Recognition of a NUDIX hydrolase by a nanobody

A helix-borne glutamate, flanked by others in a dense acidic cluster, marked the binding site on this NUDIX hydrolase from Actinomycetes. The binder was a 121-residue nanobody. Every judgment of binding below came from a prediction about the interface, and structures and outcomes alike were computed rather than measured.

Target sequence: MGYVGSDLWELRQLVGHRLLALPGAQVIVLDSEGNALFQRRVDTGLWEIPAGSCEPGSSFAQTAVIELIEETGLSVDERDLEPFACLSAAEHHILEYPNGDRVHAFAMCFVVHTWTGSLRAEADEVVEFRWAPLIAPPSPTHGPTLEVLRLFDAYAASGRFQAG

Starting nanobody: QVQLVESGGGLVQAGGSLRLSCAASGFTKKIRRMWWYRQAPGKEREWVAAILASSGDTWYADSVKGRFTISRDNAKNTVYLQMNSLKPEDTAVYYCNVKTKLYSGIYDSYWGQGTQVTVSA

The two are predicted to dock like this:
């Protein structure tokens, strides 16, 4: 159950735990050594890349910038974000939350090679960060993140935007 | 109980200024985003300005860019909207919206009751 008086609480009073479709963005931050930035979630204990849902008033690219700043402290220029995939297939991107709510996420995936700022964990969200090769992500890894990494590999090999 | 209380609205002549405030209370989760929306009679509610609680970064709708400034006072859990060079088309009920993160990628939004701004020609 959500909080009394919130938009989510009001919507869930109308629809219960029914599956909702939500747009989002995810970001691979990739350094010159080929290591990507991973974060370990407080709530799941799983490793993932920075990500979040889009809100009214934000584009996919703006969402990526905002989520990256909030979760990691890293600032990027929207122009430096390179879209490489969309992860949307239901078999890969249905998320369940502890309260029983379910979301089918439609995520635009970006890679970025240029940033400023220093890593800063948002303490109630991220336990720690790790730079790791894309081929050896930290374990245990959030399942949808593994699929994003597979799509990036296909993008890197072909130069073609991936629809997953 | 979560409450958002807007104040500072009123009647002002075109070219004038107003400063809106939104005081937030009763939150048990960290406030992540503080946004202002407005709704003119007969129109859909539209986004005006946003500020991130953590970084202080701001964004504005094109229609208000350069005229409005959003700011916050974290000690008071209050967000402000300084509105300068007001135009008749800025006439609307202005709503404070505060967002908290429920789960990764999912936000909860909370709305104030609104404060009327009327800009006369």
């Amino acid at each position: 159950m959500g909080y009394v008086g919130s938009d989510l609480w009001e919507l869930r009073q109308l629809v219960g735990h029914r599956l909702l479709a939500l747009p989002g963005a995810q970001v691979i931050v990739l350094d010159s050594e080929g290591n990507a930035l991973f974060q370990r979630r407080v709530d799941t204990g799983l490793w993932e890349i920075p990500a979040g849902s889009c809100e009214p008033g934000s584009s996919f690219a703006q969402t990526a910038v905002i989520e990256l700043i909030e979760e990691t402290g890293l600032s990027v220029d929207e122009r430096d974000l390179e879209p490489f995939a969309c992860l949307s297939a239901a078999e890969h991107h249905i998320l369940e939350y502890p309260n029983g709510d379910r979301v089918h996420a439609f995520a635009m995936c970006f890679v970025v090679h240029t940033w400023t700022g220093s890593l800063r964990a948002e303490a109630d969200e991220v336990v720690e960060f790790r730079w790791a090769p894309l081929i050896a992500p930290p374990s245990p890894t959030h399942g949808p993140t593994l699929e994003v990494l597979r799509l990036f590999d296909a993008y890197a090999a072909s130069g073609r935007f991936q629809a997953g | 109980q979560v409450q958002l209380v807007e104040s500072g609205g009123g009647l002002v002549q075109a070219g004038g200024s107003l400063r809106l405030s939104c005081a937030a209370s009763g939150f048990t989760k960290k406030i992540r985003r503080m946004w202002w929306y407005r709704q003119a009679p007969g129109k859909e509610r539209e986004w005006v300005a946003a500020i991130l609680a953590s970084s202080g970064d701001t964004w504005y709708a094109d229609s208000v860019k350069g005229r409005f400034t959003i700011s916050r006072d974290n000690a008071k859990n209050t967000v402000y909207l300084q509105m300068n060079s007001l135009k008749p088309e800025d006439t609307a009920v202005y709503y404070c919206n505060v967002k908290t993160k429920l789960y990764s990628g999912i936000y909860d939004s909370y709305w104030g009751q609104g404060t009327q701004v009327t800009v006369s020609a």

Numbering runs sequentially along each chain, not by an antibody scheme. The glutamate was the target's E70, and its cluster included E67, E71, E122, D124 and E125. The nanobody met these with K30, R32 and R33 of CDR1 and K101 of CDR3. CDR2 lay against the helix carrying E70, while the rest of CDR3 reached the target's S53, E55, Y97 and N-terminal segment.

1. Predicted affinity after Y107→I was greatly improved over the starting design. The CDR3 tyrosine had rested on the target's E55 and hydrogen-bonded to its E67 and E70. Isoleucine gave up those bonds, kept the packing and made a backbone hydrogen bond to the target's S53. A compact nonpolar side chain may have let the loop settle more closely. The change was carried forward.

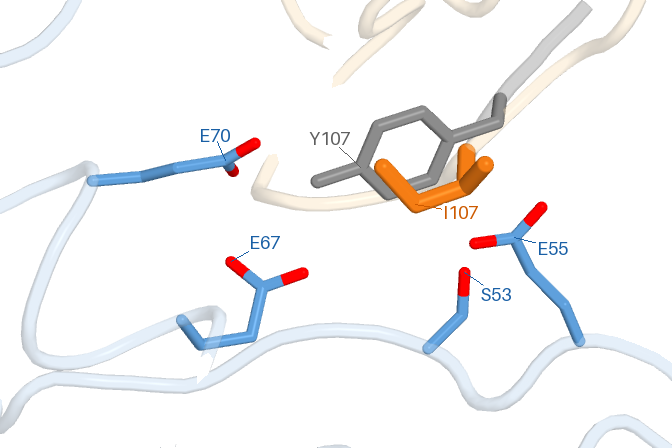
Y107→I beside the target's S53, E55, E67 and E70, with the old side chain gray, the new one orange and target residues blue. These views use one predicted model apiece and draw its polar contacts as dashes; a bond that most other predictions lack is treated as absent in the text.

2. The W59→Y mutant was predicted to be a poorer binder than the best design so far. Tryptophan in CDR2 had packed against the target's I69, whereas tyrosine found no steady contact. The smaller ring probably covered this nonpolar patch of helix less well, and W59 stayed.

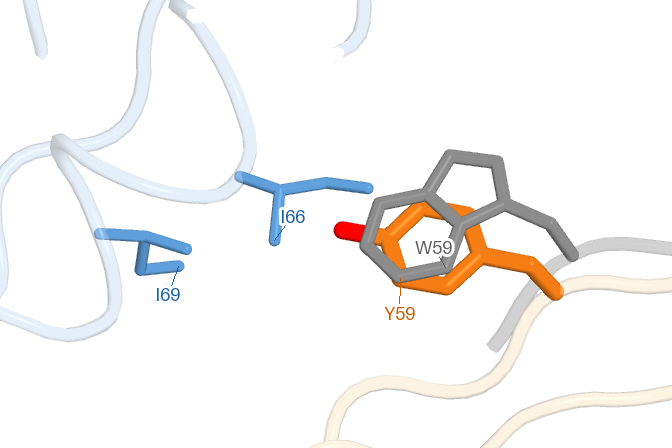
W59→Y near the target's I66 and I69.

3. Bearing S55→R, S104→Q and G105→E, the binder was predicted to bind more strongly. Both serines had only grazed the surface. Now R55 packed against the target's R120, despite their like charges, and Q104 against its D43 and E125. E105 preserved the backbone bonds to the target's S53, adding a salt bridge to its R41 and a hydrogen bond to its Y97. Longer side chains plausibly filled unused space, though no one change could be credited. All three were kept.

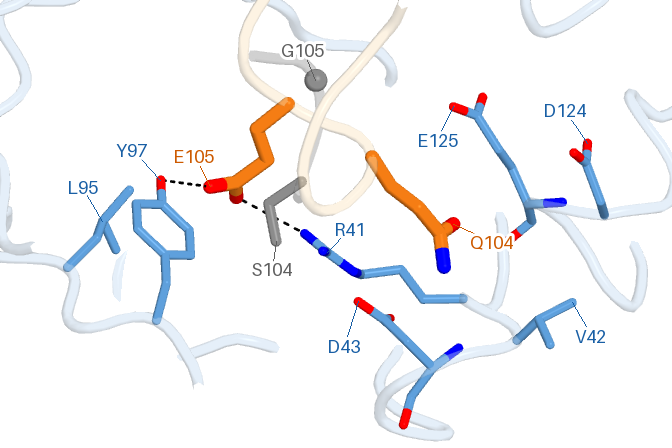
G105→E and S104→Q among the target's R41, D43, Y97 and E125.

4. Applied to the best design so far, R32→K favored modelled binding. Lysine retained this CDR1 position's salt bridges to the target's E122, D124 and E125, and packed against its E70 as well as E125. With charge conserved, the gain suggested that the smaller ammonium group fitted better among the carboxylates. K32 was adopted.

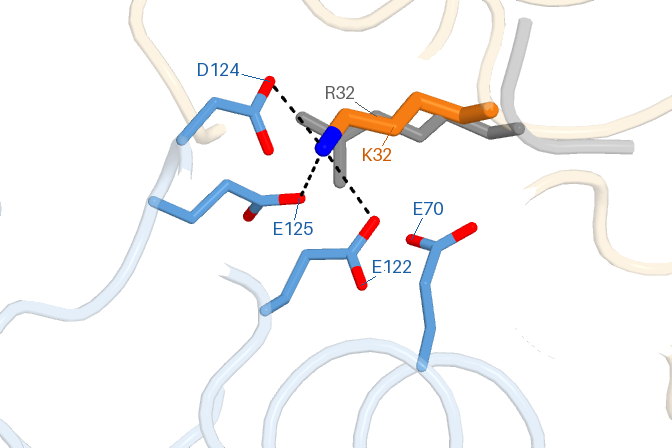
R32→K with the target's E70, E122, D124 and E125.

5. Here K32→N with R55→T lowered predicted binding. N32 offered hydrogen bonds to the target's E122 and E125 in place of salt bridges. T55 only brushed the target's I69, where arginine had packed along the helix end and bonded to the backbone of I69, E70 and R120. Lost charge and lost reach were both plausible causes, and neither change was kept.

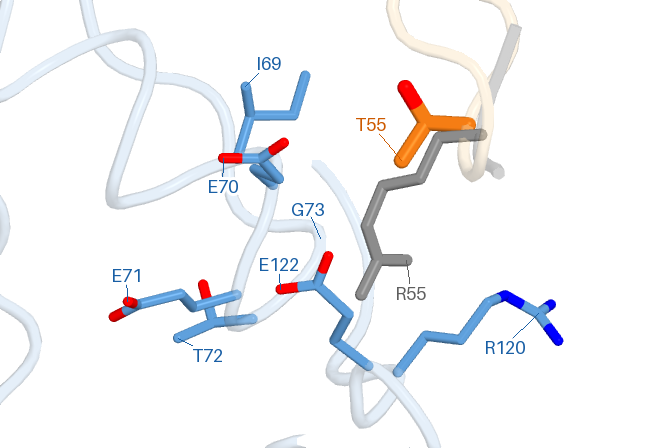
R55→T near the target's I69, E70, G73 and R120.

6. Together, W59→I, D108→T and Y110→N greatly destabilized the modelled complex. Position 59 moved its packing from the target's I69 to I66. T108 lacked the aspartate's hydrogen bonds to the target's S6 and L8 backbone, and N110 lost the tyrosine's packing across the target's V4, G5 and S6. A looser hold on the N-terminal segment may have contributed, but the effects could not be separated. The mutant was discarded.

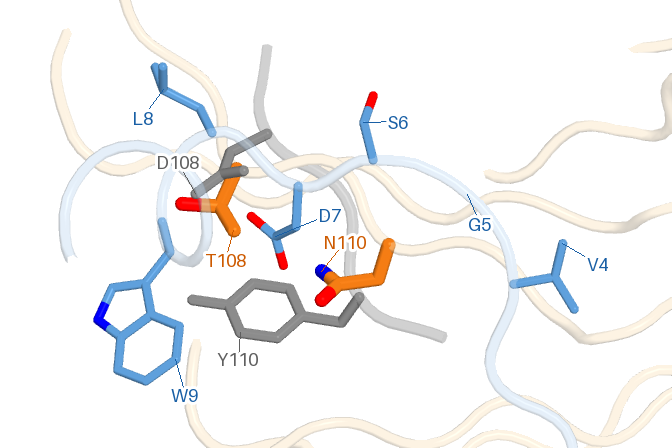
D108→T and Y110→N along the target's segment from V4 to W9.

7. Computed affinity after S54→L, R55→K and Y103→S was reduced. L54 lost the serine's hydrogen bond to the target's E122. K55 formed a salt bridge to that glutamate but, of arginine's bonds to the target backbone, kept only the one to E70. S103 still met the target's Y97 while losing R41, P98 and N99. Any of these losses could have mattered, and all three changes were dropped.

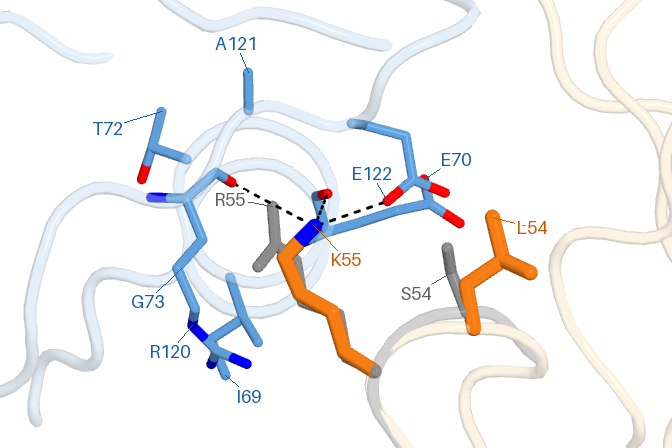
R55→K and S54→L beside the target's I69, E70, R120 and E122.

8. For the I107→R mutant, the predicted verdict was a severely impaired binder. Arginine formed salt bridges to the target's E70 and E125, abandoning isoleucine's contacts with S53 and E55. Meanwhile the binder's K101 lost its bridges to the target's E67 and E70, and the binder's R33 lost its bridge to E55. The added cation apparently competed for carboxylates that already had partners. I107 stayed.

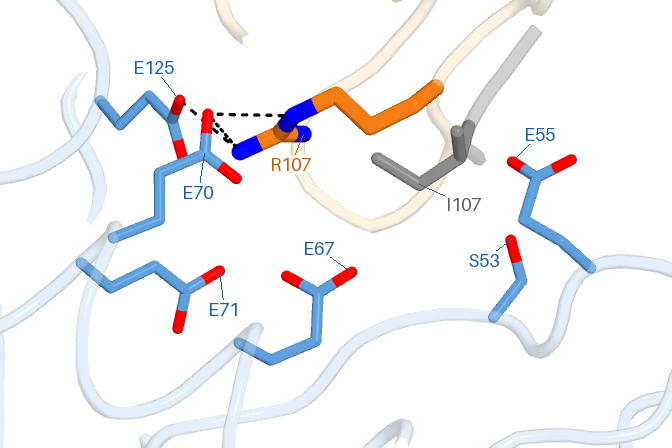
I107→R among the target's S53, E55, E67, E70 and E125.

9. With S109→H, the binder was expected to bind less strongly. The backbone hydrogen bond to the target's D7 survived, and histidine packed against D7 and E55, but the serine's hydrogen bond to the target's E55 disappeared. A small hydroxyl seemed to suit this acidic spot better than a ring, and serine was retained.

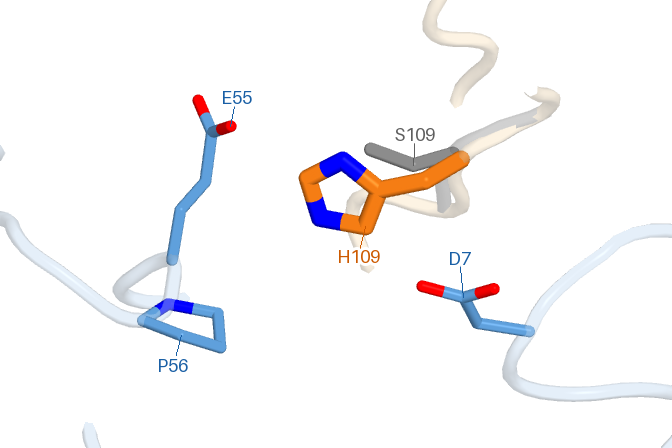
S109→H beside the target's D7, E55 and P56.

10. Made in the best design so far, I107→V was about neutral for predicted binding. Valine reproduced both the backbone bond to the target's S53 and the packing against its E55. This suggested that a compact, branched side chain sufficed and isoleucine's extra carbon added little. The design kept I107.

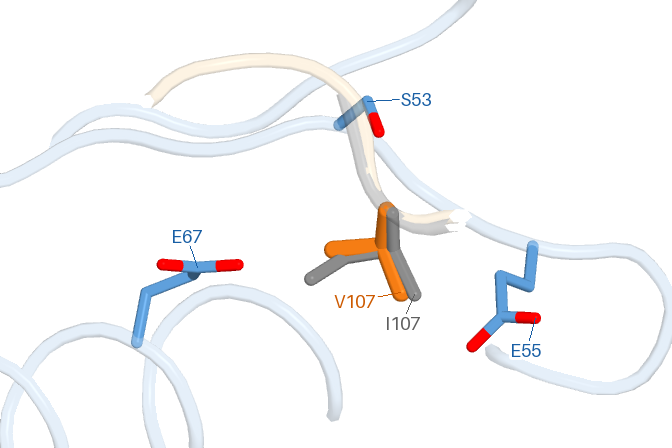
I107→V with the target's S53, E55 and E67.

11. Here I106→Y kept modelled binding roughly steady. Isoleucine had lain against the target's L22 and Y97. Tyrosine left L22, spread over the target's L8, Y97, D101 and V103, and hydrogen-bonded to its R12 and D101. The broader contact brought no clear gain, perhaps because of losses elsewhere, including the bridge from the binder's K30 to the target's D124. I106 remained.

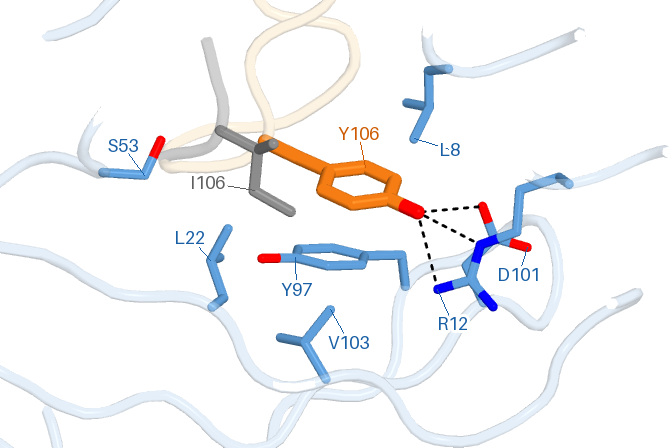
I106→Y among the target's L8, R12, L22, Y97 and D101.

12. The pair L52→I and D57→E stabilized the predicted complex. Both CDR2 positions kept their partners, the target's E70 and I69 respectively, so their own contacts did not explain the gain. Nearby, the binder's R55 added a bond to the backbone of the target's E71, and W59 gained packing against the target's I66. The loop may have seated better on the helix. Both changes were carried forward.

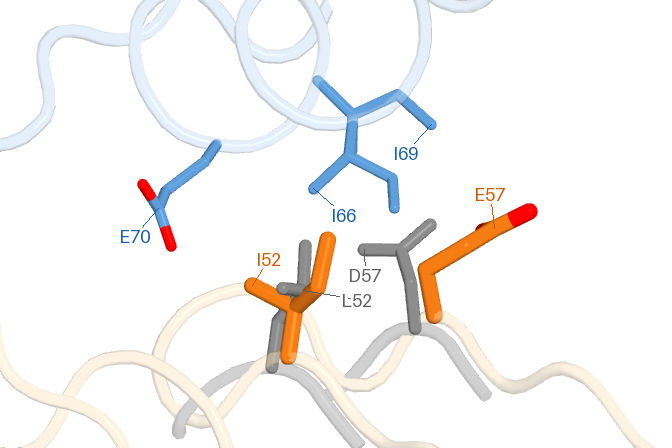
L52→I and D57→E against the target's I66, I69 and E70.

13. Predicted affinity after K32→R, Y103→D and I106→T fell sharply. R32 kept the salt bridges but lost packing against the target's E70, reversing an earlier gain. D103 and T106 both hydrogen-bonded to the target's Y97, at the cost of the tyrosine's contacts with R41, P98 and N99 and the isoleucine's packing with L22 and Y97. Small polar groups were probably poor substitutes on this partly nonpolar surface, though each change's share was unknown. None was kept.

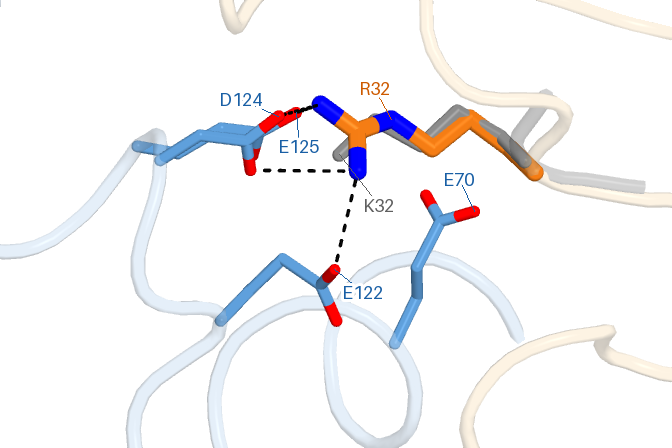
K32→R with the target's E70, E122, D124 and E125.

14. The mutant combining R55→G and I106→R was computed to be a far weaker binder. Glycine surrendered arginine's bonds to the target backbone and its salt bridge to the target's E122. R106 left the target's L22 and Y97 for L8, and the binder's pose shifted. Either the missing CDR2 anchor or a charge placed on a nonpolar patch could have been responsible. Both changes were rejected.

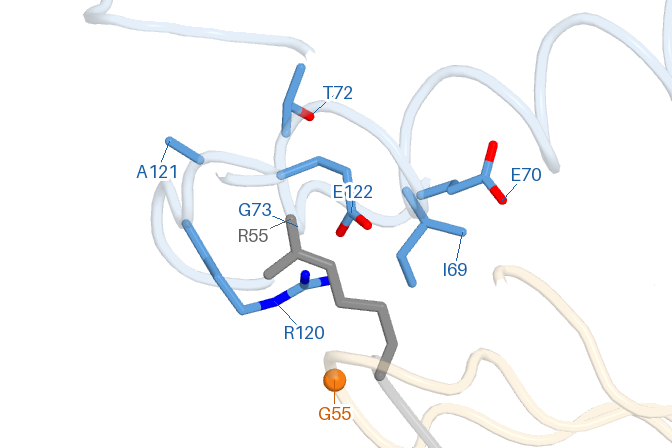
R55→G near the target's I69, E70, R120 and E122.

15. Bearing R33→G, the binder was predicted to bind much less strongly. Arginine had formed salt bridges to the target's E55, E67 and E70 and packed against its I66. The mutant could not be placed on the target with confidence, so its contacts were uncertain. R33 appeared to be a central anchor, although glycine might also have loosened CDR1. Arginine stayed.

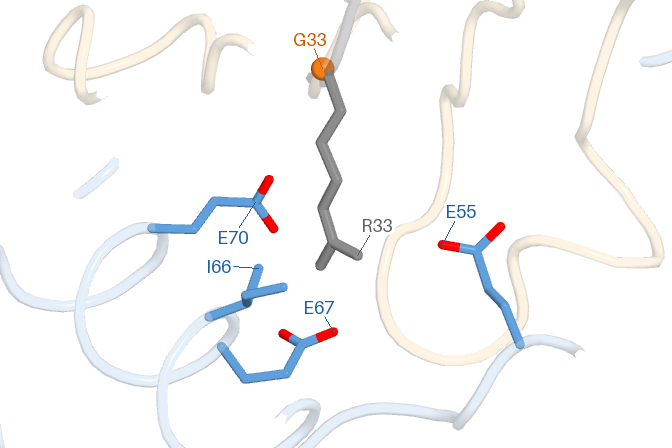
R33→G, laid onto the earlier design's pose, with the target's E55, I66, E67 and E70.

16. Applied to the best design so far, T28→A with D108→S made little difference to predicted binding. Position 28 only skimmed the target's G2 in either form. S108 lost the aspartate's hydrogen bonds to the target's S6 and L8 backbone, which suggested they were dispensable. The large loss in mutant 6 may therefore have owed more to positions 59 or 110, although threonine at 108 was never tested alone. Neither change was adopted.

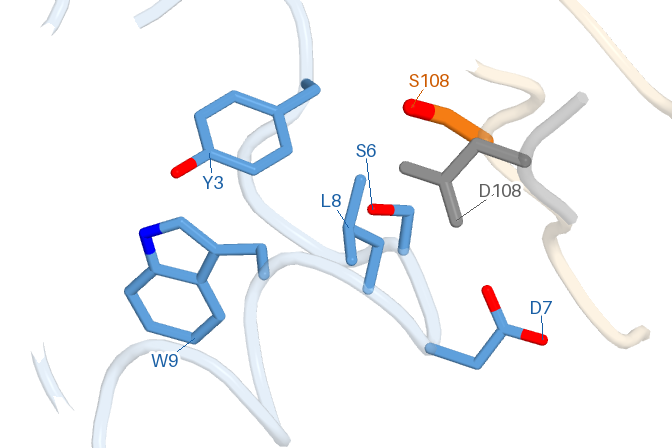
D108→S beside the target's Y3, S6, D7 and L8.

17. Here L102→Y with S109→E lowered computed binding. Y102 kept contact with the target's L8, exchanged Y3 for M1 and G2, and hydrogen-bonded to the target's N99 and D101. E109 held its backbone bond but lost the serine's bond to the target's E55, and brought a negative charge close to both D7 and E55. Repulsion was a likely cause, though it was not isolated. The mutant was set aside.

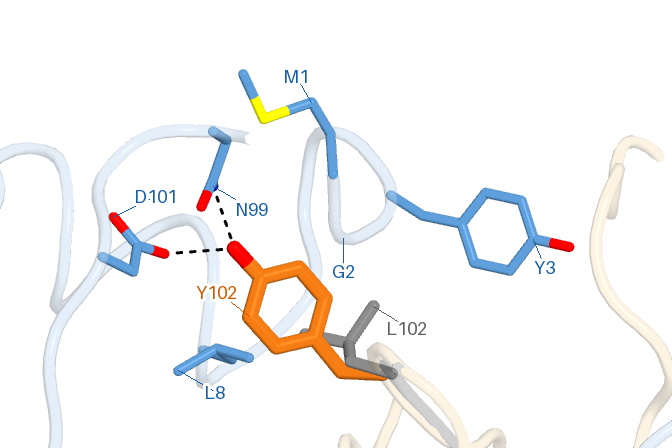
L102→Y among the target's M1, G2, Y3, L8, N99 and D101.

18. The change E105→N left the predicted stability of the complex about the same. Asparagine lost the salt bridge to the target's R41 and the hydrogen bond to its Y97, but retained the backbone-to-backbone bond with its S53. Glycine had made that bond too, so the main chain seemed to matter more here than the charge. E105 was retained.

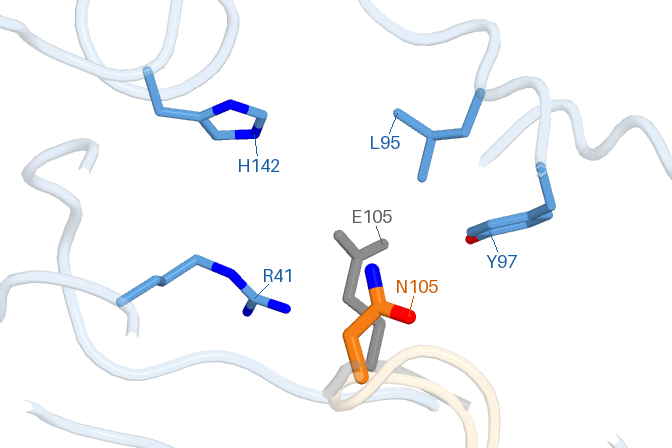
E105→N near the target's R41, L95, Y97 and H142.

The best design overall was mutant 12, which carried R32→K, L52→I, S55→R, D57→E, S104→Q, G105→E and Y107→I. It was predicted to bind far better than the starting nanobody, and its interface was modelled with confidence.

Final nanobody: QVQLVESGGGLVQAGGSLRLSCAASGFTKKIKRMWWYRQAPGKEREWVAAIIASRGETWYADSVKGRFTISRDNAKNTVYLQMNSLKPEDTAVYYCNVKTKLYQEIIDSYWGQGTQVTVSA

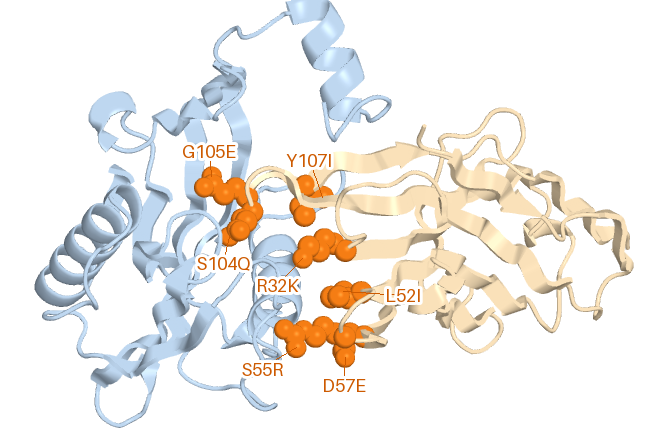
The whole final complex, with the target pale blue, the binder pale orange and side chains that differ from the start as orange spheres.

The predictions favored a binder that met the target's acidic cluster with well-placed cations. Single changes supported arginine at 33 and lysine over arginine at 32, while the binder's K30, K99 and K101 formed salt bridges but were never varied. Arginine at 55 reached the backbone at the end of the target helix, and every mutant that replaced it fared worse, although each carried other changes.

Around these charges, the predictions favored close fit: isoleucine or valine at binder position 107, tryptophan at 59, serine at 109, and isoleucine or tyrosine at 106. Support for the binder's I52, E57, Y103, Q104 and Y110 came only from combined changes. Positions 105 and 108 tolerated uncharged asparagine and serine respectively, and backbone bonds to the target's S53 and D7 persisted through several side-chain changes.

They disfavored stripping the binder's basic anchors, adding a competing cation at 107 and enlarging 109. Less certainly, they also disfavored an acid at 109, small polar residues at 103 or 110, and threonine or arginine at 106. On this target, new contacts alone were a poor guide to predicted affinity, particularly when they displaced existing ones.